The target is a ketosteroid isomerase-like protein from Roseibium.

Target sequence, which may cover just one domain: MEAIDELSEVREVMNTWLAAFETHDLDALMRVYHAECVYANAQSPLMQGVSEIRPWFATAFEMLDGSMMFQEEGHVITGEIAILYGKYCLKKSKGPAGTDDAGRVALVMKKDPNGAWRIVFDMDNTPPDAAPADFNKSEI

Starting antibody Fv, numbered sequentially along each chain: VH: QVQLVQSGAEVKKPGASVKVSCKASGYNIYERPLNWVRQAPGQGLEWIGWIHPMLNLEKYNEKFKGRVTMTRDTSISTAYMELSRLRSDDTAVYYCATGETPSSLGLAYWGQGTLVTVSS VL: DIQMTQSPSSLSASVGDRVTITCKASQNINSKLAWFQQKPGKAPKALIYSASSLHSGVPSRFSGSGSGTDFTLTISSLQPEDFATYYCQQYYNKSLTFGQGTKLEIK

This is the structural model for those sequences.
């Protein structure tokens, strides 16, 4: 069972990702990924490494205005590997109402030799039980 | 050299659908937005929509919402536009067009056009 | 929707003339404006992007200027091959709109 401190570190990777996305900080965003990460977007060919995902996010920042939201559903931490998964929603600031994208993402992270956690595998899908409406309610 | 080559002319009856293809060469169709634009006889240019395969994004002119579907098959470098429930005022030349970069919506390259005639 | 209004709707000119065509946006579009040339029976040909940048292979007699809402396409010395219809196009809000066109005819 991994300590609470490691879970906090893993969650901070997600927080850093969200902040970098919000500010369109491409360099900060790429730093949360391992250089040889695998990126498996639901409707795109598999991308290998920061060299392939950097231009994807650069284009996304140019083409899209919006805020990414994440609701953690669970995690697994064992040794040097962590999985953080949950629902996501991209709230678009421009475009018709109801054009937001939602789905589920799993981030696999590995602790590198200097103690930093980095994303080594990022995969999402668009399952029927994840919708933009899931982000309109306060949790009790 | 970027080229966009479109399918041939079509004659359709009102109420039918038409699917126009656009084959790209000289660049990776996955990486750039592909736009569809039409021009009725003697009229100006009218934007229909674009699809961005890499980002899985699309945007449509509200005028065509519910009647237009844009798709692509990146394995054969081909994009498609399907317009349903055709009316006589859908008679036009339909163009595909793309920009120079993954983020450009300036339409640098155009297909040759596909005439769609809707008549009874 | 951002409306684009071109002036004039048509224009007669002679070879060698300096010609200007204007395009007005209904709101600020910064410099997200393109210009196109179209000849009868042909697809549009891109001339200008980002309001003032020439596309590769476009003759230097073509120039664009403006930002915000008011834009101008200029042909400094009209050539026989320049008689065509010209369109402006905005791409600021990711929903592309064209001006209605300006037909340039030989006098």
């Amino acid at each position: 069972m991994e300590a609470i401190d490691e879970l906090s570190e893993v969650r901070e990777v997600m927080n850093t990702w969200l902040a970098a996305f919000e500010t369109h900080d491409l360099d900060a965003l790429m730093r949360v990924y391992h250089a040889e990460c695998v990126y498996a977007n639901a409707q795109s060919p598999l991308m290998q490494g920061v060299s392939e995902i950097r231009p994807w996010f650069a284009t996304a920042f140019e083409m899209l205005d919006g805020s990414m939201m994440f609701q953690e559903e669970g995690h697994v931490i064992t040794g040097e590997i962590a999985i953080l998964y949950g629902k996501y929603c991209l709230k678009k600031s421009k475009g018709p109402a109801g054009t937001d994208d939602a789905g589920r993402v799993a981030l696999v992270m590995k602790k590198d030799p200097n103690g930093a956690w980095r994303i080594v595998f990022d995969m999402d899908n668009t399952p029927p039980d994840a919708a933009p409406a899931d982000f309109n309610k306060s949790e009790i | 050299q970027v080229q966009l080559v479109q399918s041939g002319a079509e004659v359709k009856k009102p109420g039918a659908s038409v699917k126009v293809s656009c084959k790209a060469s000289g660049y990776n169709i996955y990486e750039r937005p592909l736009n569809w634009v039409r021009q009725a006889p003697g009229q100006g240019l009218e934007w229909i929509g674009w699809i961005h395969p890499m980002l899985n994004l699309e945007k449509y002119n509200e005028k065509f919402k519910g009647r237009v579907t844009m798709t692509r098959d990146t394995s054969i470098s081909t994009a498609y536009m399907e317009l349903s429930r055709l009316r006589s005022d859908d008679t036009a030349v339909y163009y595909c067009a793309t920009g120079e970069t993954p983020s450009s919506l300036g339409l640098a390259y155009w297909g040759q056009g596909t005439l769609v005639t809707v008549s009874s | 929707d951002i409306q684009m209004t071109q002036s004039p709707s048509s224009l007669s000119a002679s070879v060698g003339d300096r010609v200007t065509i204007t395009c007005k946006a209904s709101q600020n579009i910064n410099s997200k404006l393109a210009w196109f040339q179209q000849k009868p029976g042909k697809a549009p040909k891109a001339l200008i992007y980002s309001a003032s940048s020439l596309h590769s292979g476009v003759p230097s007699r073509f120039s664009g200027s403006g930002s915000g809402t008011d834009f101008t396409l200029t042909i400094s010395s009209l050539q026989p091959e320049d008689f065509a219809t010209y369109y402006c196009q905005q791409y600021y809000n990711k929903s592309l709109t064209f001006g209605q066109g300006t037909k340039l005819e030989i006098k």

All structures here are predictions, and every effect on binding is a computed judgment of how a modelled interface scores, with nothing measured.

What happens with heavy-chain M54I/L105M? The design is inferior to the starting antibody by the score. The swaps put a β-branched side chain in CDR-H2 and a more flexible one in CDR-H3. Neither antibody settles into a reliable pose, so there are no contacts to explain the result, and neither swap can be blamed alone. The starting antibody remains the current lead.

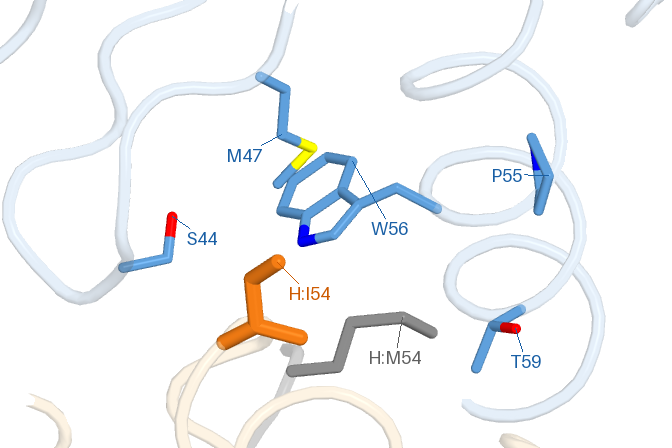
Heavy-chain M54I near target S44, M47, P55, W56 and T59, with the old side chain in gray, the new one in orange and target residues in blue. Dashes in these pictures mark polar contacts in a single prediction; a bond that most other predictions lack is treated as absent in the text.

How does heavy-chain Y30N, in CDR-H1, fare? Predicted affinity rises, and this design becomes the current lead. A large aromatic ring gives way to a small polar amide, and the antibody now takes up a defined pose. N30 itself makes no lasting contact with the target, so the contacts do not explain the gain. Any benefit is probably indirect, perhaps through loop shape or the removal of obstructing bulk.

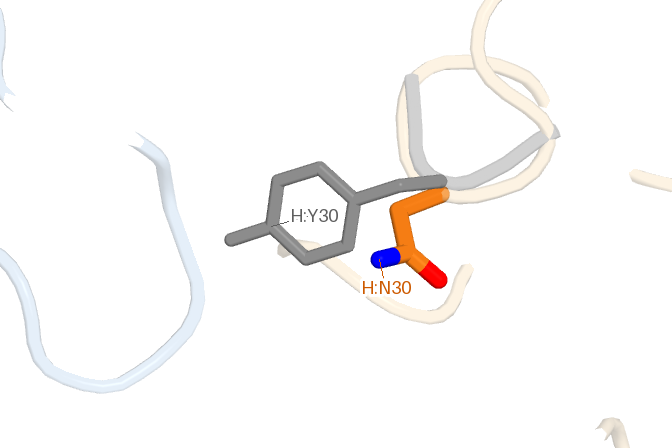
Heavy-chain Y30N, with the old binder laid onto the new pose and no target residue close enough to draw.

What does heavy-chain N56M do in CDR-H2? It is predicted to be very harmful, and the current lead stays. N56 rests against target D101 and hydrogen-bonds to it, while its backbone hydrogen-bonds to target K92. Both partners lie on strands. With methionine, the pose becomes uncertain. A greasy side chain cannot replace the amide as a donor to a carboxylate, which is a likely reason for the loss.

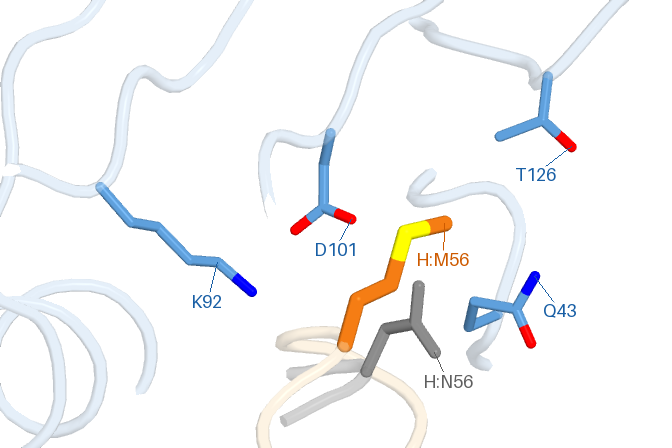
Heavy-chain N56M with target Q43, K92, D101 and T126.

And heavy-chain H52L, in the same loop? The swap is computed to be favorable and is carried forward. Both histidine and leucine lie against M63, on a target helix, but nonpolar leucine may be the better partner for a methionine. Heavy-chain M54 and L55 also gain contact with target T59, which suggests that the loop now sits more snugly on that helix.

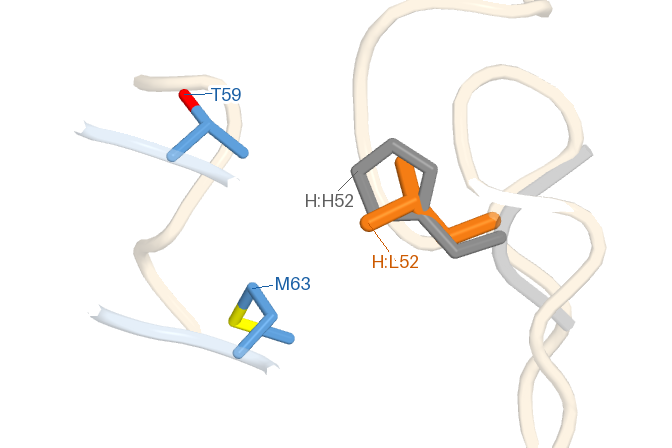
Heavy-chain H52L with target T59 and M63.

What follows from heavy-chain L57T? Predicted affinity falls, so leucine stays. From CDR-H2, L57 touches both target M63 and the loop residue beside it, L64. Threonine reaches only L64. Being shorter and partly polar, it probably covers this hydrophobic patch less well.

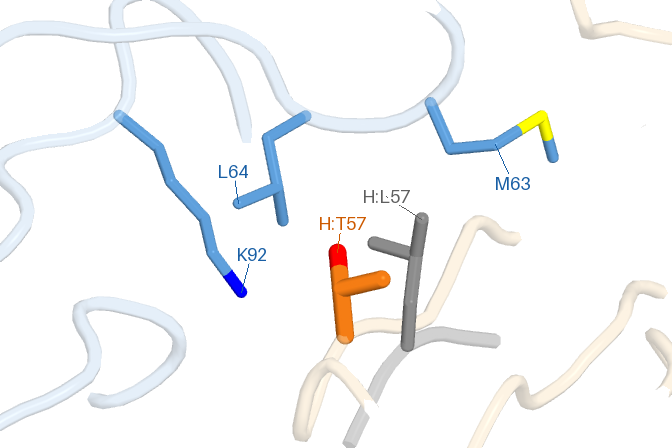
Heavy-chain L57T with target M63, L64 and K92.

How does heavy-chain M54F compare with the current lead? It is far inferior by the score and is dropped. M54 nestles against target W56 and T59, whereas the phenylalanine design has no dependable pose. Both side chains are hydrophobic, so shape is the likelier issue: unbranched methionine can bend into a space that a rigid ring may not fit. The earlier design containing M54I agrees with this reading, though it carries a second swap.

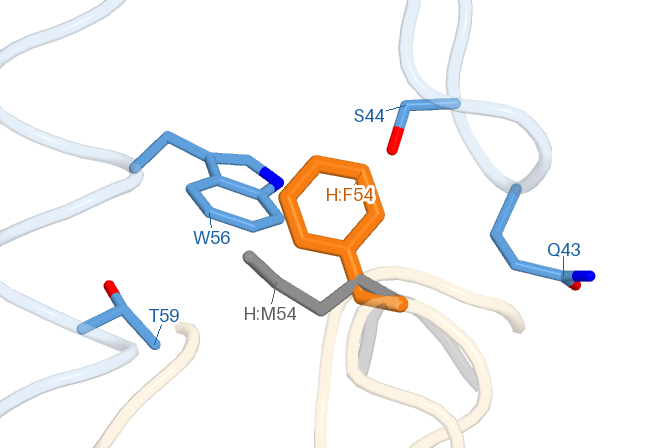
Heavy-chain M54F with target Q43, S44, W56 and T59.

What comes of heavy-chain E31D/L55W? The pair is predicted to be helpful and joins the current lead. Position 31, in CDR-H1, has no stable target contact with either acid. In CDR-H2, L55 lies against target W56, T59, A60, M63 and L64. Tryptophan keeps W56 and A60, gives up the others, and reaches target F21, F57 and L90. It also hydrogen-bonds to the backbone of target W56, while the bond from its own backbone to target K92 persists.

An indole suits such a site, offering a broad face to aromatic and aliphatic neighbors and an NH to a backbone carbonyl. This makes L55W the more plausible source of the gain, although the design does not separate it from E31D.

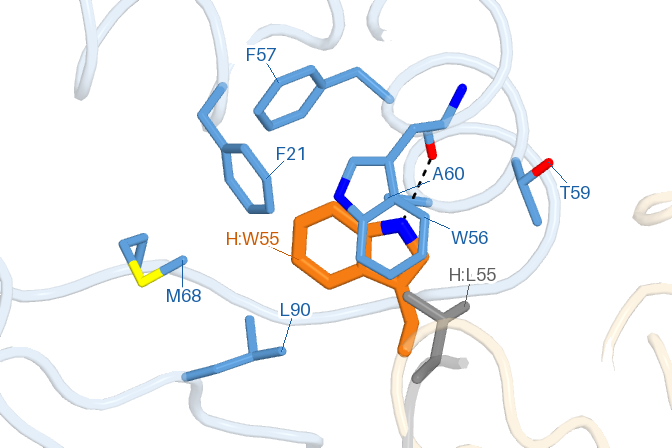
Heavy-chain L55W with target F21, W56, F57, T59, A60, M68 and L90.

What is the effect of heavy-chain P33T/L52M/S103D? Predicted affinity falls sharply, and none of these swaps is kept. In the current lead, P33 in CDR-H1 only grazes target M63, L52 presses against it, and S103 in CDR-H3 touches target E62 and M63. The new design cannot be placed with confidence. Aspartate could be repelled by E62, and losing proline could loosen CDR-H1, but the individual effects cannot be told apart.

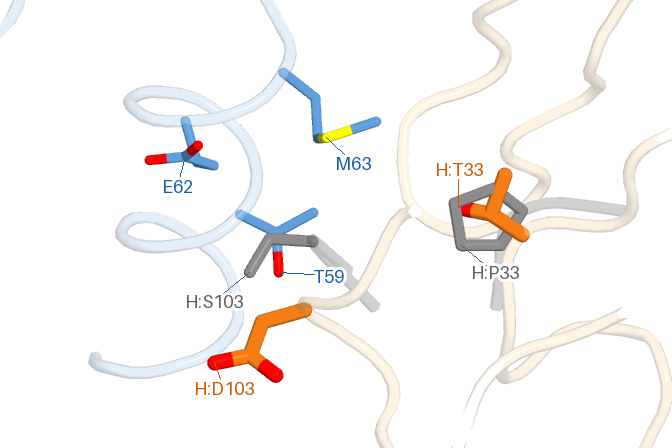
Heavy-chain S103D and P33T with target T59, E62 and M63, the variant laid onto the earlier design's pose.

Where does heavy-chain N56I/L105Y land? It is computed to be strongly unfavorable, and the current lead is unchanged. N56 hydrogen-bonds to target D101 and, through its backbone, to target K92, while L105 leans on target M63. After the swaps, no clear pose remains. Isoleucine, like methionine before it, offers D101 no side-chain hydrogen bond. The bulkier tyrosine may also crowd M63, so either swap or both could be responsible.

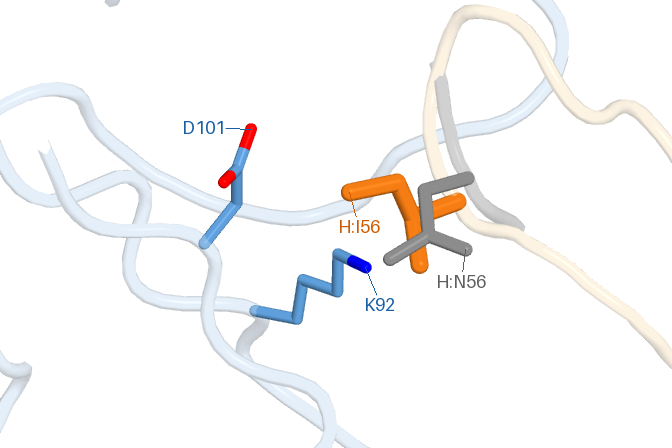
Heavy-chain N56I with target K92 and D101.

What about light-chain K94H, in CDR-L3? It is predicted to be harmless but brings no clear gain, so lysine stays. K94 forms a salt bridge with target E62, hydrogen-bonds to that residue's backbone and touches target M63. Histidine keeps the backbone bond and the M63 contact but loses the salt bridge. This charge pair therefore seems dispensable, perhaps because exposed salt bridges compete with water.

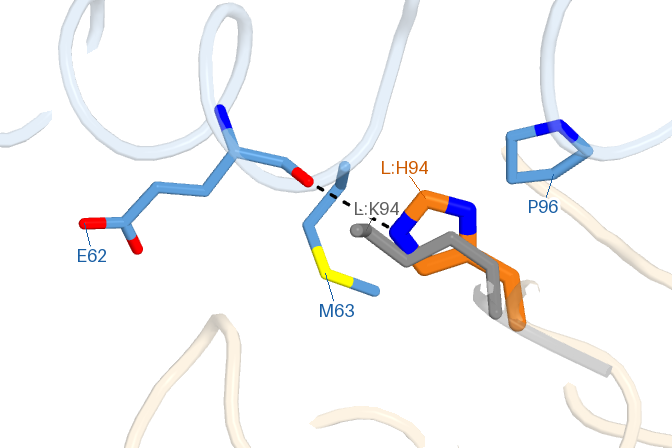
Light-chain K94H with target E62, M63 and P96.

How does the interface respond to heavy-chain N56E? The design is inferior by the score and is set aside. Glutamate preserves the backbone bond to target K92 and picks up packing and a hydrogen bond with target Q43. However, the bond to target D101 disappears, and two negative charges now sit close together. Methionine, isoleucine and glutamate all lack asparagine's side-chain donor, which points to the D101 bond as the feature to preserve.

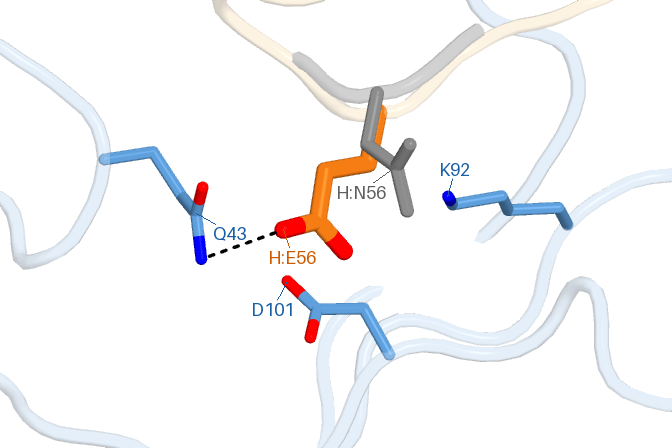
Heavy-chain N56E with target Q43, K92 and D101.

What happens when heavy-chain L34S/T101G is combined with light-chain N93D? Predicted affinity rises, and the design takes over as the current lead. The positions lie in CDR-H1, CDR-H3 and CDR-L3, respectively, and none touches the target consistently before or after. The contacts thus leave the gain unexplained. Smaller side chains might let the heavy-chain loops settle differently, and the aspartate alters local charge, but no single swap can take the credit.

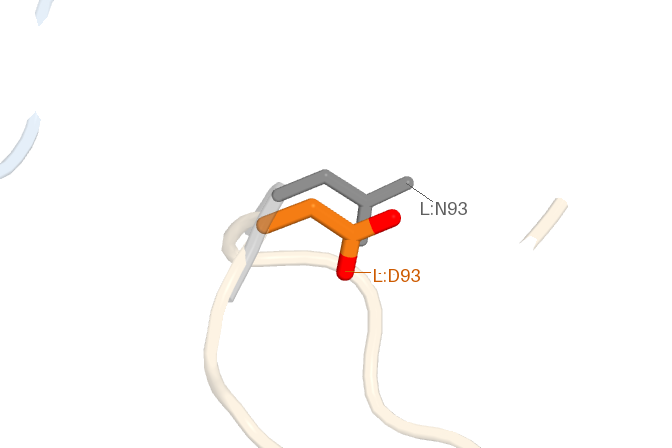
Light-chain N93D, with no target residue close enough to draw.

What does heavy-chain W55V do? It is predicted to be severely harmful, so tryptophan is retained. Valine touches target W56, T59 and A60, but loses target F21, F57 and L90, along with the hydrogen bond to the backbone of target W56. Its neighbors adjust: the heavy-chain M54 backbone bonds to target S44 and W56, heavy-chain N56 meets target Q43, and heavy-chain S103 leaves target M63. The new contacts apparently cannot make up for an underfilled pocket. This single swap supports the view that the large indole anchors the interface.

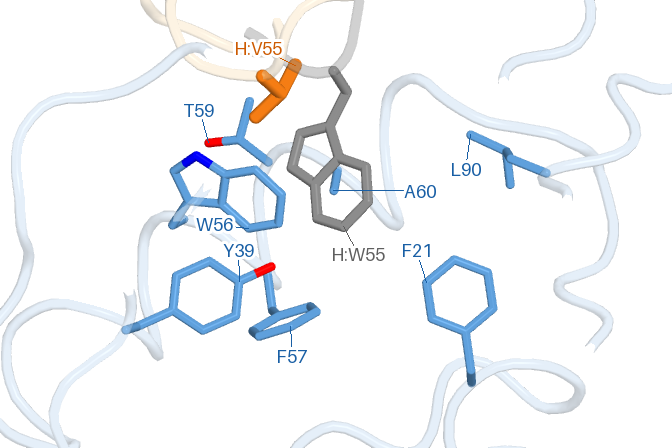
Heavy-chain W55V with target F21, Y39, W56, F57, T59, A60 and L90.

And how does heavy-chain L57I compare? It is about level by the score, and the current lead keeps leucine. Isoleucine loses a contact with target K92 but still covers target M63 and L64. Threonine is also β-branched, yet it loses M63 and lowers predicted affinity, so nonpolar bulk seems to matter more here than branching.

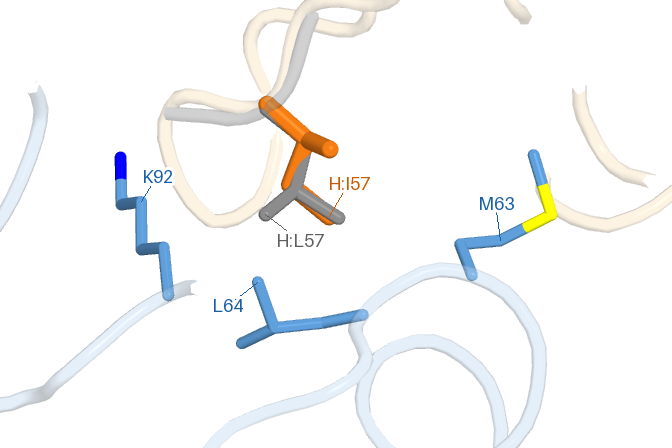
Heavy-chain L57I with target M63, L64 and K92.

The best design overall carries heavy-chain Y30N/E31D/L34S/H52L/L55W/T101G and light-chain N93D. It is far superior to the starting antibody by the score, although its predicted interface is only moderately confident.

Its sequence is: VH: QVQLVQSGAEVKKPGASVKVSCKASGYNINDRPSNWVRQAPGQGLEWIGWILPMWNLEKYNEKFKGRVTMTRDTSISTAYMELSRLRSDDTAVYYCATGEGPSSLGLAYWGQGTLVTVSS VL: DIQMTQSPSSLSASVGDRVTITCKASQNINSKLAWFQQKPGKAPKALIYSASSLHSGVPSRFSGSGSGTDFTLTISSLQPEDFATYYCQQYYDKSLTFGQGTKLEIK

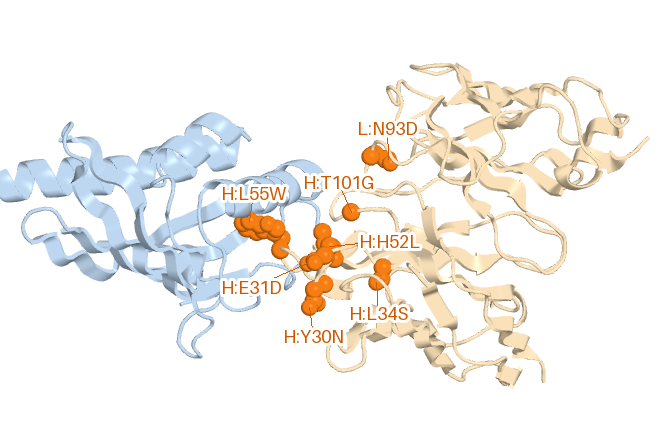
The whole final complex, with the target in pale blue, the binder in pale orange and the side chains that differ from the start as orange spheres.

For this target, the predictions favor an interface built around CDR-H2. Heavy-chain position 55 calls for tryptophan, which fills the pocket formed by target F21, W56, F57, A60 and L90 and hydrogen-bonds to the target backbone. On either side, they favor flexible methionine at heavy-chain 54, against target W56 and T59, and asparagine at heavy-chain 56, bonding to target D101 and K92.

Target M63 is the other focus, and it appears to prefer nonpolar cover. Heavy-chain W50, L52 and L105 surround it, with leucine or isoleucine at heavy-chain 57 extending to target L64. Heavy-chain P102 and S103 follow the same helix at target T59 and E62. Light-chain K32 and K94 pair with target E62, though histidine does about as well at 94.

The predictions disfavor a rigid ring at heavy-chain 54, a small side chain at 55, a hydrophobic or acidic one at 56, and a short polar one at 57. An acid beside target E62 is also suspect, but appears only together with other swaps. CDR positions that do not touch the target deserve attention too, since some of the computed gains arise there.